# Designing a minibinder against a DUF433 domain-containing protein

The target was a bacterial DUF433 domain-containing protein, possibly represented here by a single domain. Its site combined helical surface with neighbouring loops, offering a mix of charged, polar and hydrophobic side chains.

Target sequence: MEQTRTNQADADSNVATKYAYITRQSGVRGGNPIVVGTRIGVHDVIGLLQNGETVDTIVIQSFPGLTRAQVYECLAYYEDNRGEIDLLVARQMSSGETS

Starting minibinder, 94 residues: SLEKAIKRIRSFEHEVISLINYYYDEEDEENDEISEETKKALRKIKKEALKKFKEFIKKAKKIPDDDEKKLKELVKEARKAKREFKRRVKKAVQ

This is the structural model for those sequences.
Amino acid sequence: MEQTRTNQADADSNVATKYAYITRQSGVRGGNPIVVGTRIGVHDVIGLLQNGETVDTIVIQSFPGLTRAQVYECLAYYEDNRGEIDLLVARQMSSGETS
Amino acid sequence: SLEKAIKRIRSFEHEVISLINYYYDEEDEENDEISEETKKALRKIKKEALKKFKEFIKKAKKIPDDDEKKLKELVKEARKAKREFKRRVKKAVQ
Repeated sequence: MEQTRTNQADADSNVATKYAYITRQSGVRGGNPIVVGTRIGVHDVIGLLQNGETVDTIVIQSFPGLTRAQVYECLAYYEDNRGEIDLLVARQMSSGETS
Repeated sequence: SLEKAIKRIRSFEHEVISLINYYYDEEDEENDEISEETKKALRKIKKEALKKFKEFIKKAKKIPDDDEKKLKELVKEARKAKREFKRRVKKAVQ
């Protein structure tokens, strides 16, 4: 009911973007790209996929509040913005420190 | 293989860190939705998880690439650590 409610209350700033489900919000995740209505960063989703998760495991286990459409749009955003997202994934992980 | 083991361990780490950041990302300027006690607990869990998964990666790199039994045992231990950290995060935010 809460996050999945289809209210029309969100007339937010990024309606002119290419993506229906991806936005940036000041003060949320450092202003990095997120899934609308959540605190889930695009880089959170992409990092899981890069490390061997699938769309199904993400929506069933990792982020059960997301839809497949939202995960696929994270992939679309990534294809357009690889450098940005790769940097965010690396900053979140310990991979740069392990060798 | 070593490459597959490292990917699995990194996926476990990413899962834990993403869950923590979902509730509290230190990059946020303000977050009045959770108490300072909860923020402190989440920072501690995050620091411990980053350190622990860094150790798992280091251990994996010291295992011969053809020792699949030891690699599988290490992945199993890392998966157990993932479950334990996730339980601690959920308890901290209740």

The binder's first helix lay across target residues Asp44, Leu48, Gln92 and Met93, and the loop after it reached the target's Arg29 and Arg39. Every structure and outcome here came from computational prediction, with nothing measured in a lab. Each candidate made one change to the binder and was compared with the best design so far.

## Candidate 1: K7P

K7P left predicted affinity essentially unchanged. Binder Lys7, in the first helix, only grazed target Gln50 and Asn51, and proline still grazed Asn51. Proline usually strains a helix, but the model tolerated it at this edge of the interface. Lysine stayed.

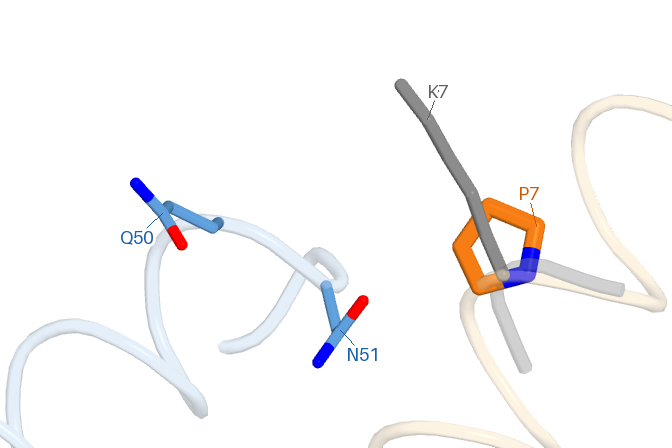
K7P beside target Gln50 and Asn51, with the old side chain gray, the new one orange and target residues blue. The close-ups each come from a single predicted structure, whose polar contacts are dashed; the text goes by what most predictions agree on, which may be fewer bonds.

## Candidate 2: I17W

With I17W, predicted binding held steady. Binder Ile17, on the same helix, rested against target Gln92, and the larger tryptophan also reached Met93. The extra hydrophobic contact brought no evident benefit, so isoleucine was retained.

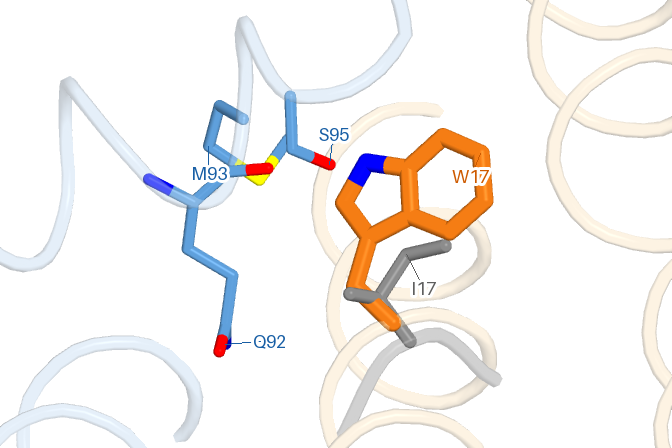
I17W with target Gln92, Met93 and Ser95.

## Candidate 3: S11A

S11A was predicted to bind about as well. In the first helix, binder Ser11 had touched target Asn51 and hydrogen-bonded to Glu53. Alanine's placement was uncertain, but it has no hydroxyl, which suggested that the hydrogen bond was dispensable. Serine remained.

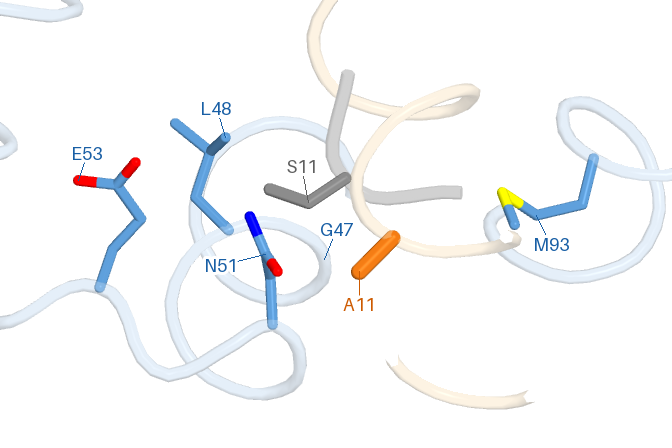
S11A near target Leu48, Asn51 and Glu53.

## Candidate 4: Y22V

Predicted affinity increased greatly with Y22V, and valine was carried forward. Late in the binder's first helix, both residues lay against target Arg39 and Ile40 and made a backbone hydrogen bond to Arg39. Elsewhere, binder His14 stopped packing against target Asp44, and binder Ser18 left target Phe63. A compact hydrophobic group may have fitted more easily, but these contacts did not explain so large a gain.

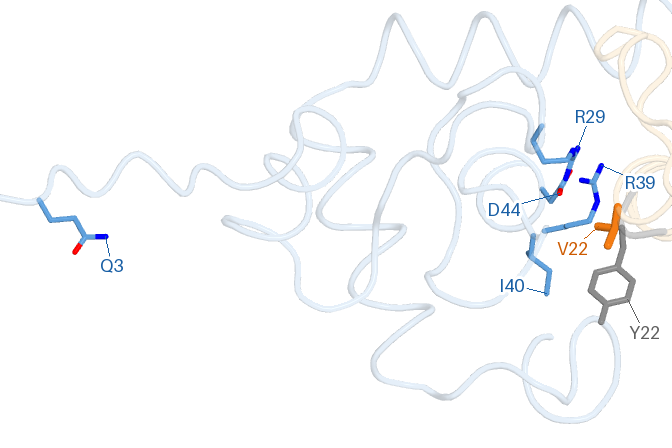
Y22V with target Arg29, Arg39 and Ile40.

## Candidate 5: S11V

S11V was predicted to impair binding and was dropped. Valine traded the binder serine's hydrogen bond to target Glu53 for contact with Asn51, while a distant salt bridge between binder Glu27 and target Arg91 disappeared. Since alanine had been tolerated, added bulk seemed a likelier cause than the missing hydroxyl.

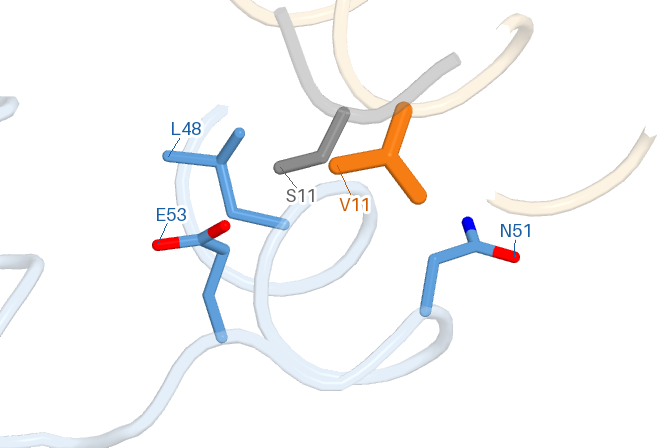
S11V with target Leu48, Asn51 and Glu53.

## Candidate 6: V22R

V22R decreased predicted affinity, so valine stayed. The binder's arginine kept the backbone hydrogen bond to target Arg39, but lay against Ile40 and Phe63 instead of Arg39 and Ile40. Binder Glu27 again lost target Arg91. A long, positive side chain may have been a poor match for hydrophobic surface beside a target arginine.

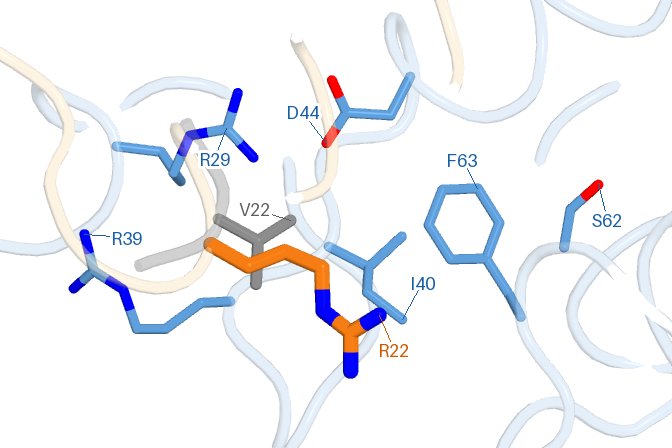
V22R among target Arg39, Ile40 and Phe63.

## Candidate 7: D25E

D25E made no appreciable difference to predicted binding and was not kept. In the binder's loop, glutamate preserved aspartate's salt bridge to target Arg29, though not its packing there. Binder His14 regained packing against target Asp44, and the Glu27 bridge to target Arg91 was lost. Either acid apparently complemented Arg29.

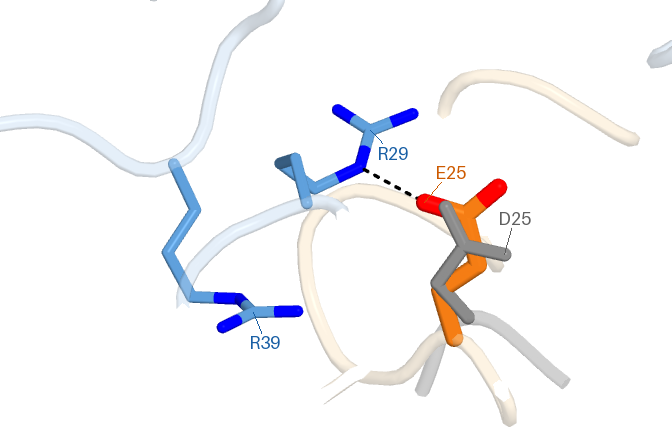
D25E with target Arg29 and Arg39.

## Candidate 8: E15Y

E15Y was predicted to improve binding and was adopted. Binder Glu15, midway along the first helix, had touched target Ser62 while sitting near the like charge of Glu53. Tyrosine removed that likely repulsion, kept Ser62 and added contact with Leu48. Binder Glu27 lost target Arg91 here too, so that loss did not track the outcomes.

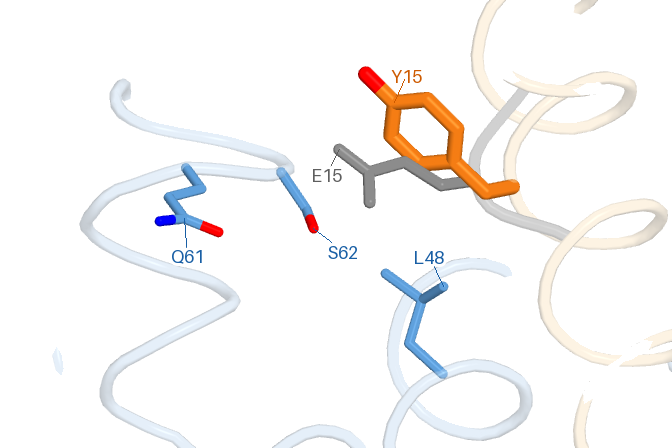
E15Y with target Leu48, Gln61 and Ser62.

## Candidate 9: S11Q

The S11Q candidate was predicted to bind worse and was discarded. Binder Ser11 now sat against target Asn51, as did glutamine, so the contacts offered no explanation. Taken with alanine and valine, the result suggested a preference for small residues.

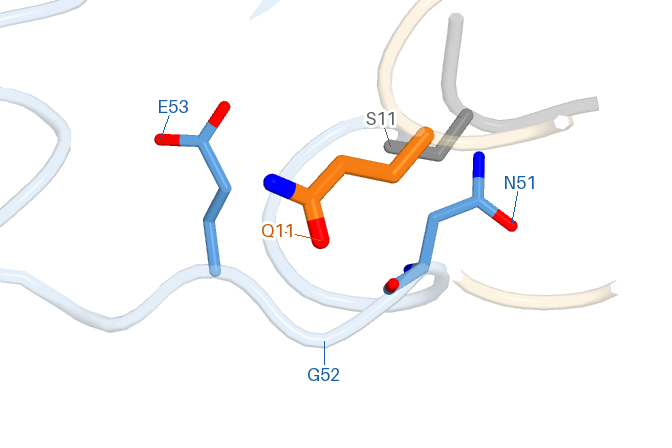
S11Q with target Asn51, Gly52 and Glu53.

## Candidate 10: Y15Q

Y15Q sharply decreased predicted affinity, and tyrosine was retained. The binder's glutamine still met target Leu48 but no longer reached Ser62. Because glutamine is also neutral, tyrosine's advantage probably went beyond removing a charge, perhaps involving its broad, rigid ring.

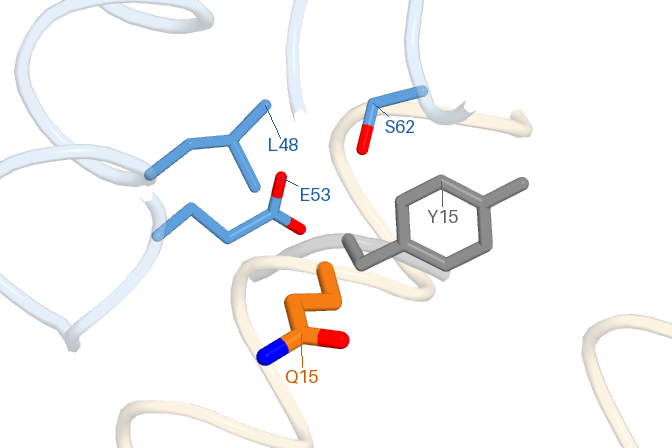
Y15Q with target Leu48, Glu53 and Ser62.

## Candidate 11: S18R

S18R was predicted to impair binding severely and was rejected. Binder Ser18, in the first helix, had hydrogen-bonded to target Asp44 and Gln92. Arginine kept only the bond to Gln92, pressed against Asp44, Gly47 and Leu48, and the binder shifted.

Binder His14 lost Gly47, Leu48 and its hydrogen bond to the Asp44 backbone. Binder Tyr15 gained contact with target Glu53 and a hydrogen bond to Ser62, evidently without compensating. Despite its complementary charge to Asp44, arginine seemed too large, taking over surface that His14 had used.

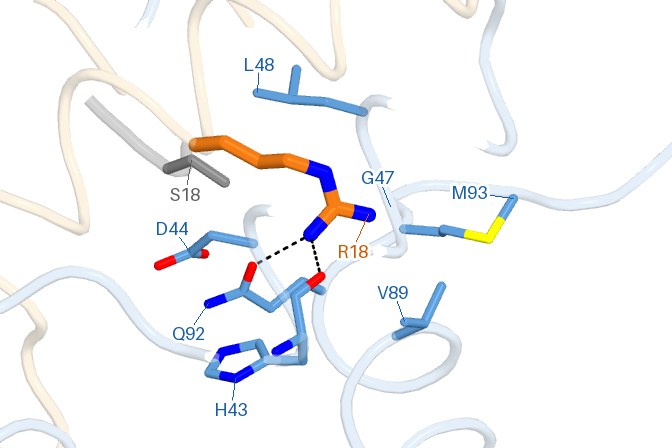
S18R among target Asp44, Gly47, Leu48 and Gln92.

## Candidate 12: V22Y

Restoring tyrosine with V22Y left predicted affinity about level, and valine stayed. Contacts with target Arg39 and Ile40 persisted, while binder Ser11 regained its hydrogen bond to target Glu53 and binder Tyr15 left Leu48. Valine's earlier advantage thus seemed to depend on context, since the binder now carried Tyr15.

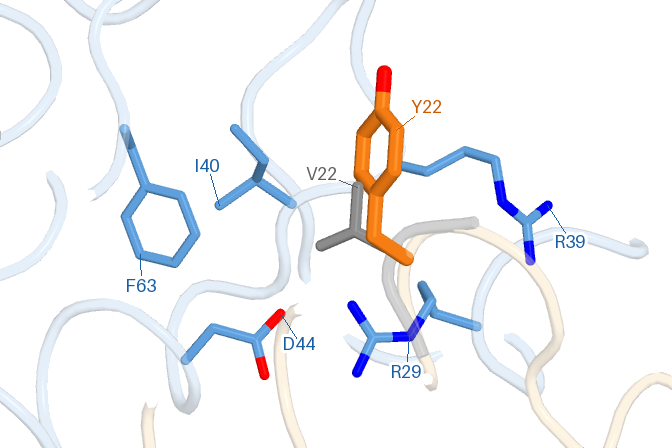
V22Y with target Arg39, Ile40 and Phe63.

## Candidate 13: R10K

R10K was neutral for predicted binding. Binder Arg10, in the first helix, leaned on target Met93, which lysine only brushed. With the positive charge conserved, this packing appeared to matter little. Arginine was kept.

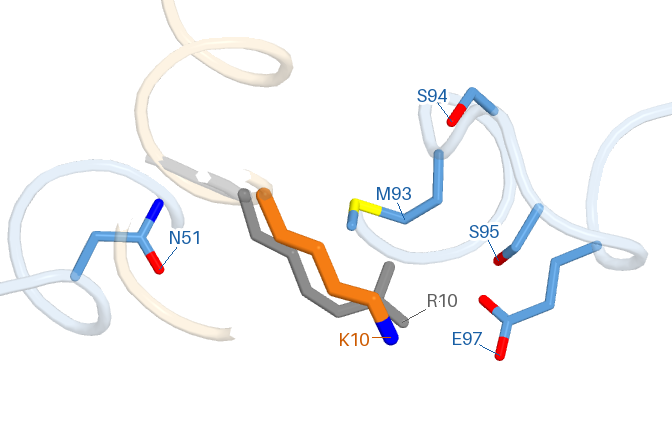
R10K near target Met93, Ser94 and Glu97.

## Candidate 14: Y15N

Predicted affinity decreased with Y15N, so the change was set aside. The binder's asparagine touched target Leu48 and replaced tyrosine's packing on Ser62 with hydrogen bonds to Ser62 and Glu53. Those bonds may explain why it suffered less than glutamine, but they apparently could not substitute for the ring.

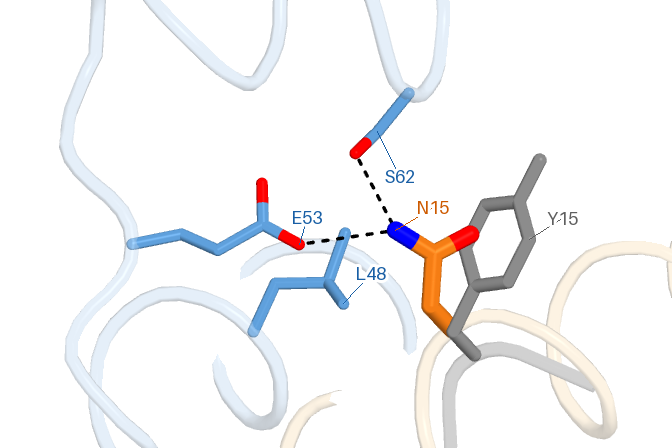
Y15N with target Leu48, Glu53 and Ser62.

## Candidate 15: E27Q

E27Q increased predicted affinity and joined the design. In the binder's loop, Glu27 had only skimmed target Arg29, Gly30 and Asn32, whereas glutamine settled against Gly30. A neutral amide may approach backbone more easily than a carboxylate, which is costly to strip of water. Binder Tyr15 lost target Leu48, suggesting that this contact was not essential.

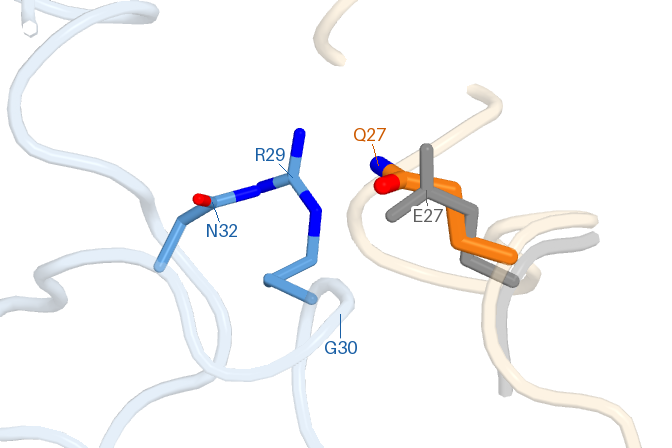
E27Q with target Arg29, Gly30 and Asn32.

## Candidate 16: V22W

The V22W candidate was predicted to bind far worse and was not pursued. The binder's tryptophan kept the packing and backbone hydrogen bond with target Arg39 but lost Ile40, which valine, tyrosine and arginine had all reached. Binder Glu13 and Leu50 also lost their hydrogen bond and packing, respectively, with target Ser94. The fused rings may have been too wide to fit.

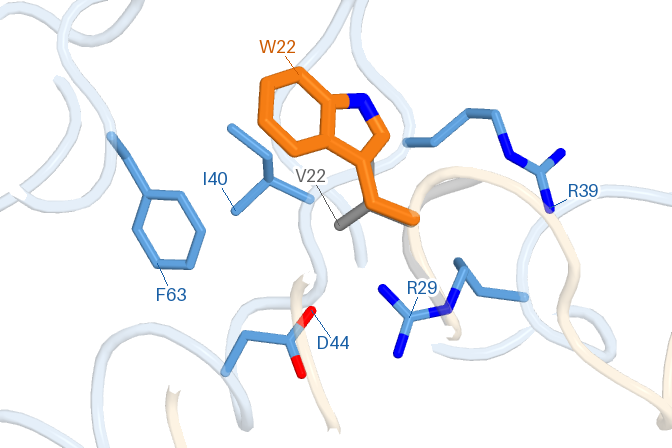
V22W with target Arg39, Ile40 and Phe63.

## Candidate 17: E13F

E13F was predicted to improve binding and was kept. Binder Glu13, in the first helix, had lain against target Met93 and hydrogen-bonded to Ser94, while phenylalanine made only glancing contact with Met93. The benefit was therefore probably indirect. Binder His14 gained contact with target Val89 and a hydrogen bond to Gln92, and binder Ile17 reached Met93, although binder Asn21 lost its bond to Gln92.

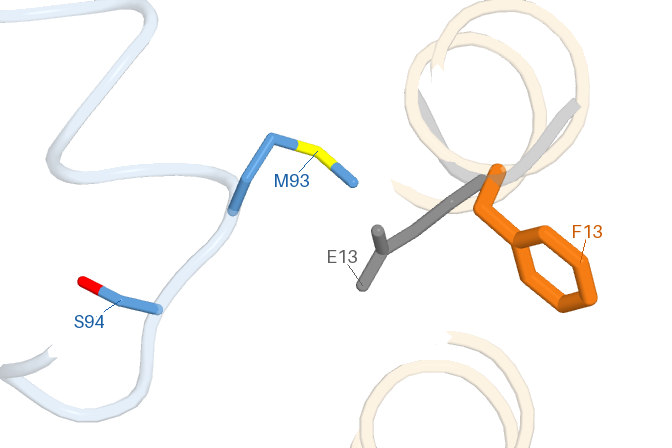
E13F with target Met93 and Ser94.

## The resulting design

The best design overall combined Y22V, E15Y, E27Q and E13F. It was predicted to bind far better than the starting design, with a confidently modelled interface.

Final sequence: SLEKAIKRIRSFFHYVISLINVYYDEQDEENDEISEETKKALRKIKKEALKKFKEFIKKAKKIPDDDEKKLKELVKEARKAKREFKRRVKKAVQ

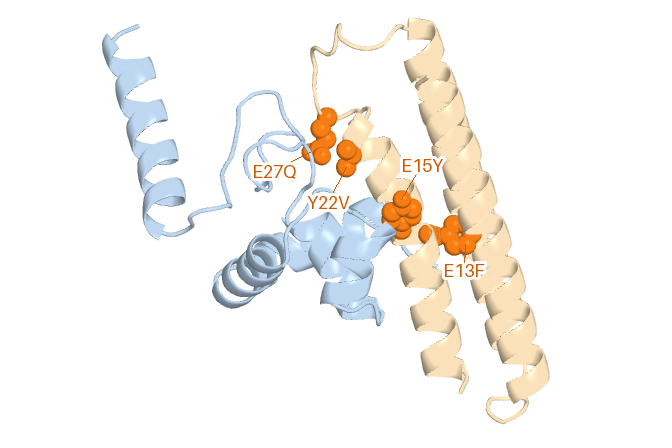
The final complex, with the target pale blue, the binder pale orange and side chains that differ from the start as orange spheres.

## What this target wants from a binder

The predicted interface centred on binder His14 and Ser18, both hydrogen-bonded to target Asp44 and Gln92, with His14 also against Gly47, Leu48 and Val89. Binder Ile17, Leu50 and Phe53 covered target Met93, while binder Asp25 and Asp28 paired with target Arg29 and Arg39. His14, Asp28, Leu50 and Phe53 were never varied, so their roles rested on contacts alone.

Along the binder's first helix, the predictions favored a small residue at 11, phenylalanine over glutamate at 13, tyrosine's ring at 15 and small, polar serine at 18. At 22 they favored valine against target Arg39 and Ile40, with tyrosine comparable once Tyr15 was present. In the loop, either acid served at 25, and neutral glutamine was preferred at 27.

The predictions argued against valine or glutamine at 11, an acid or amide at 15, arginine at 18, and arginine or tryptophan at 22. Across these candidates, a side chain's fit appeared to matter more than added bulk or extra hydrogen bonds.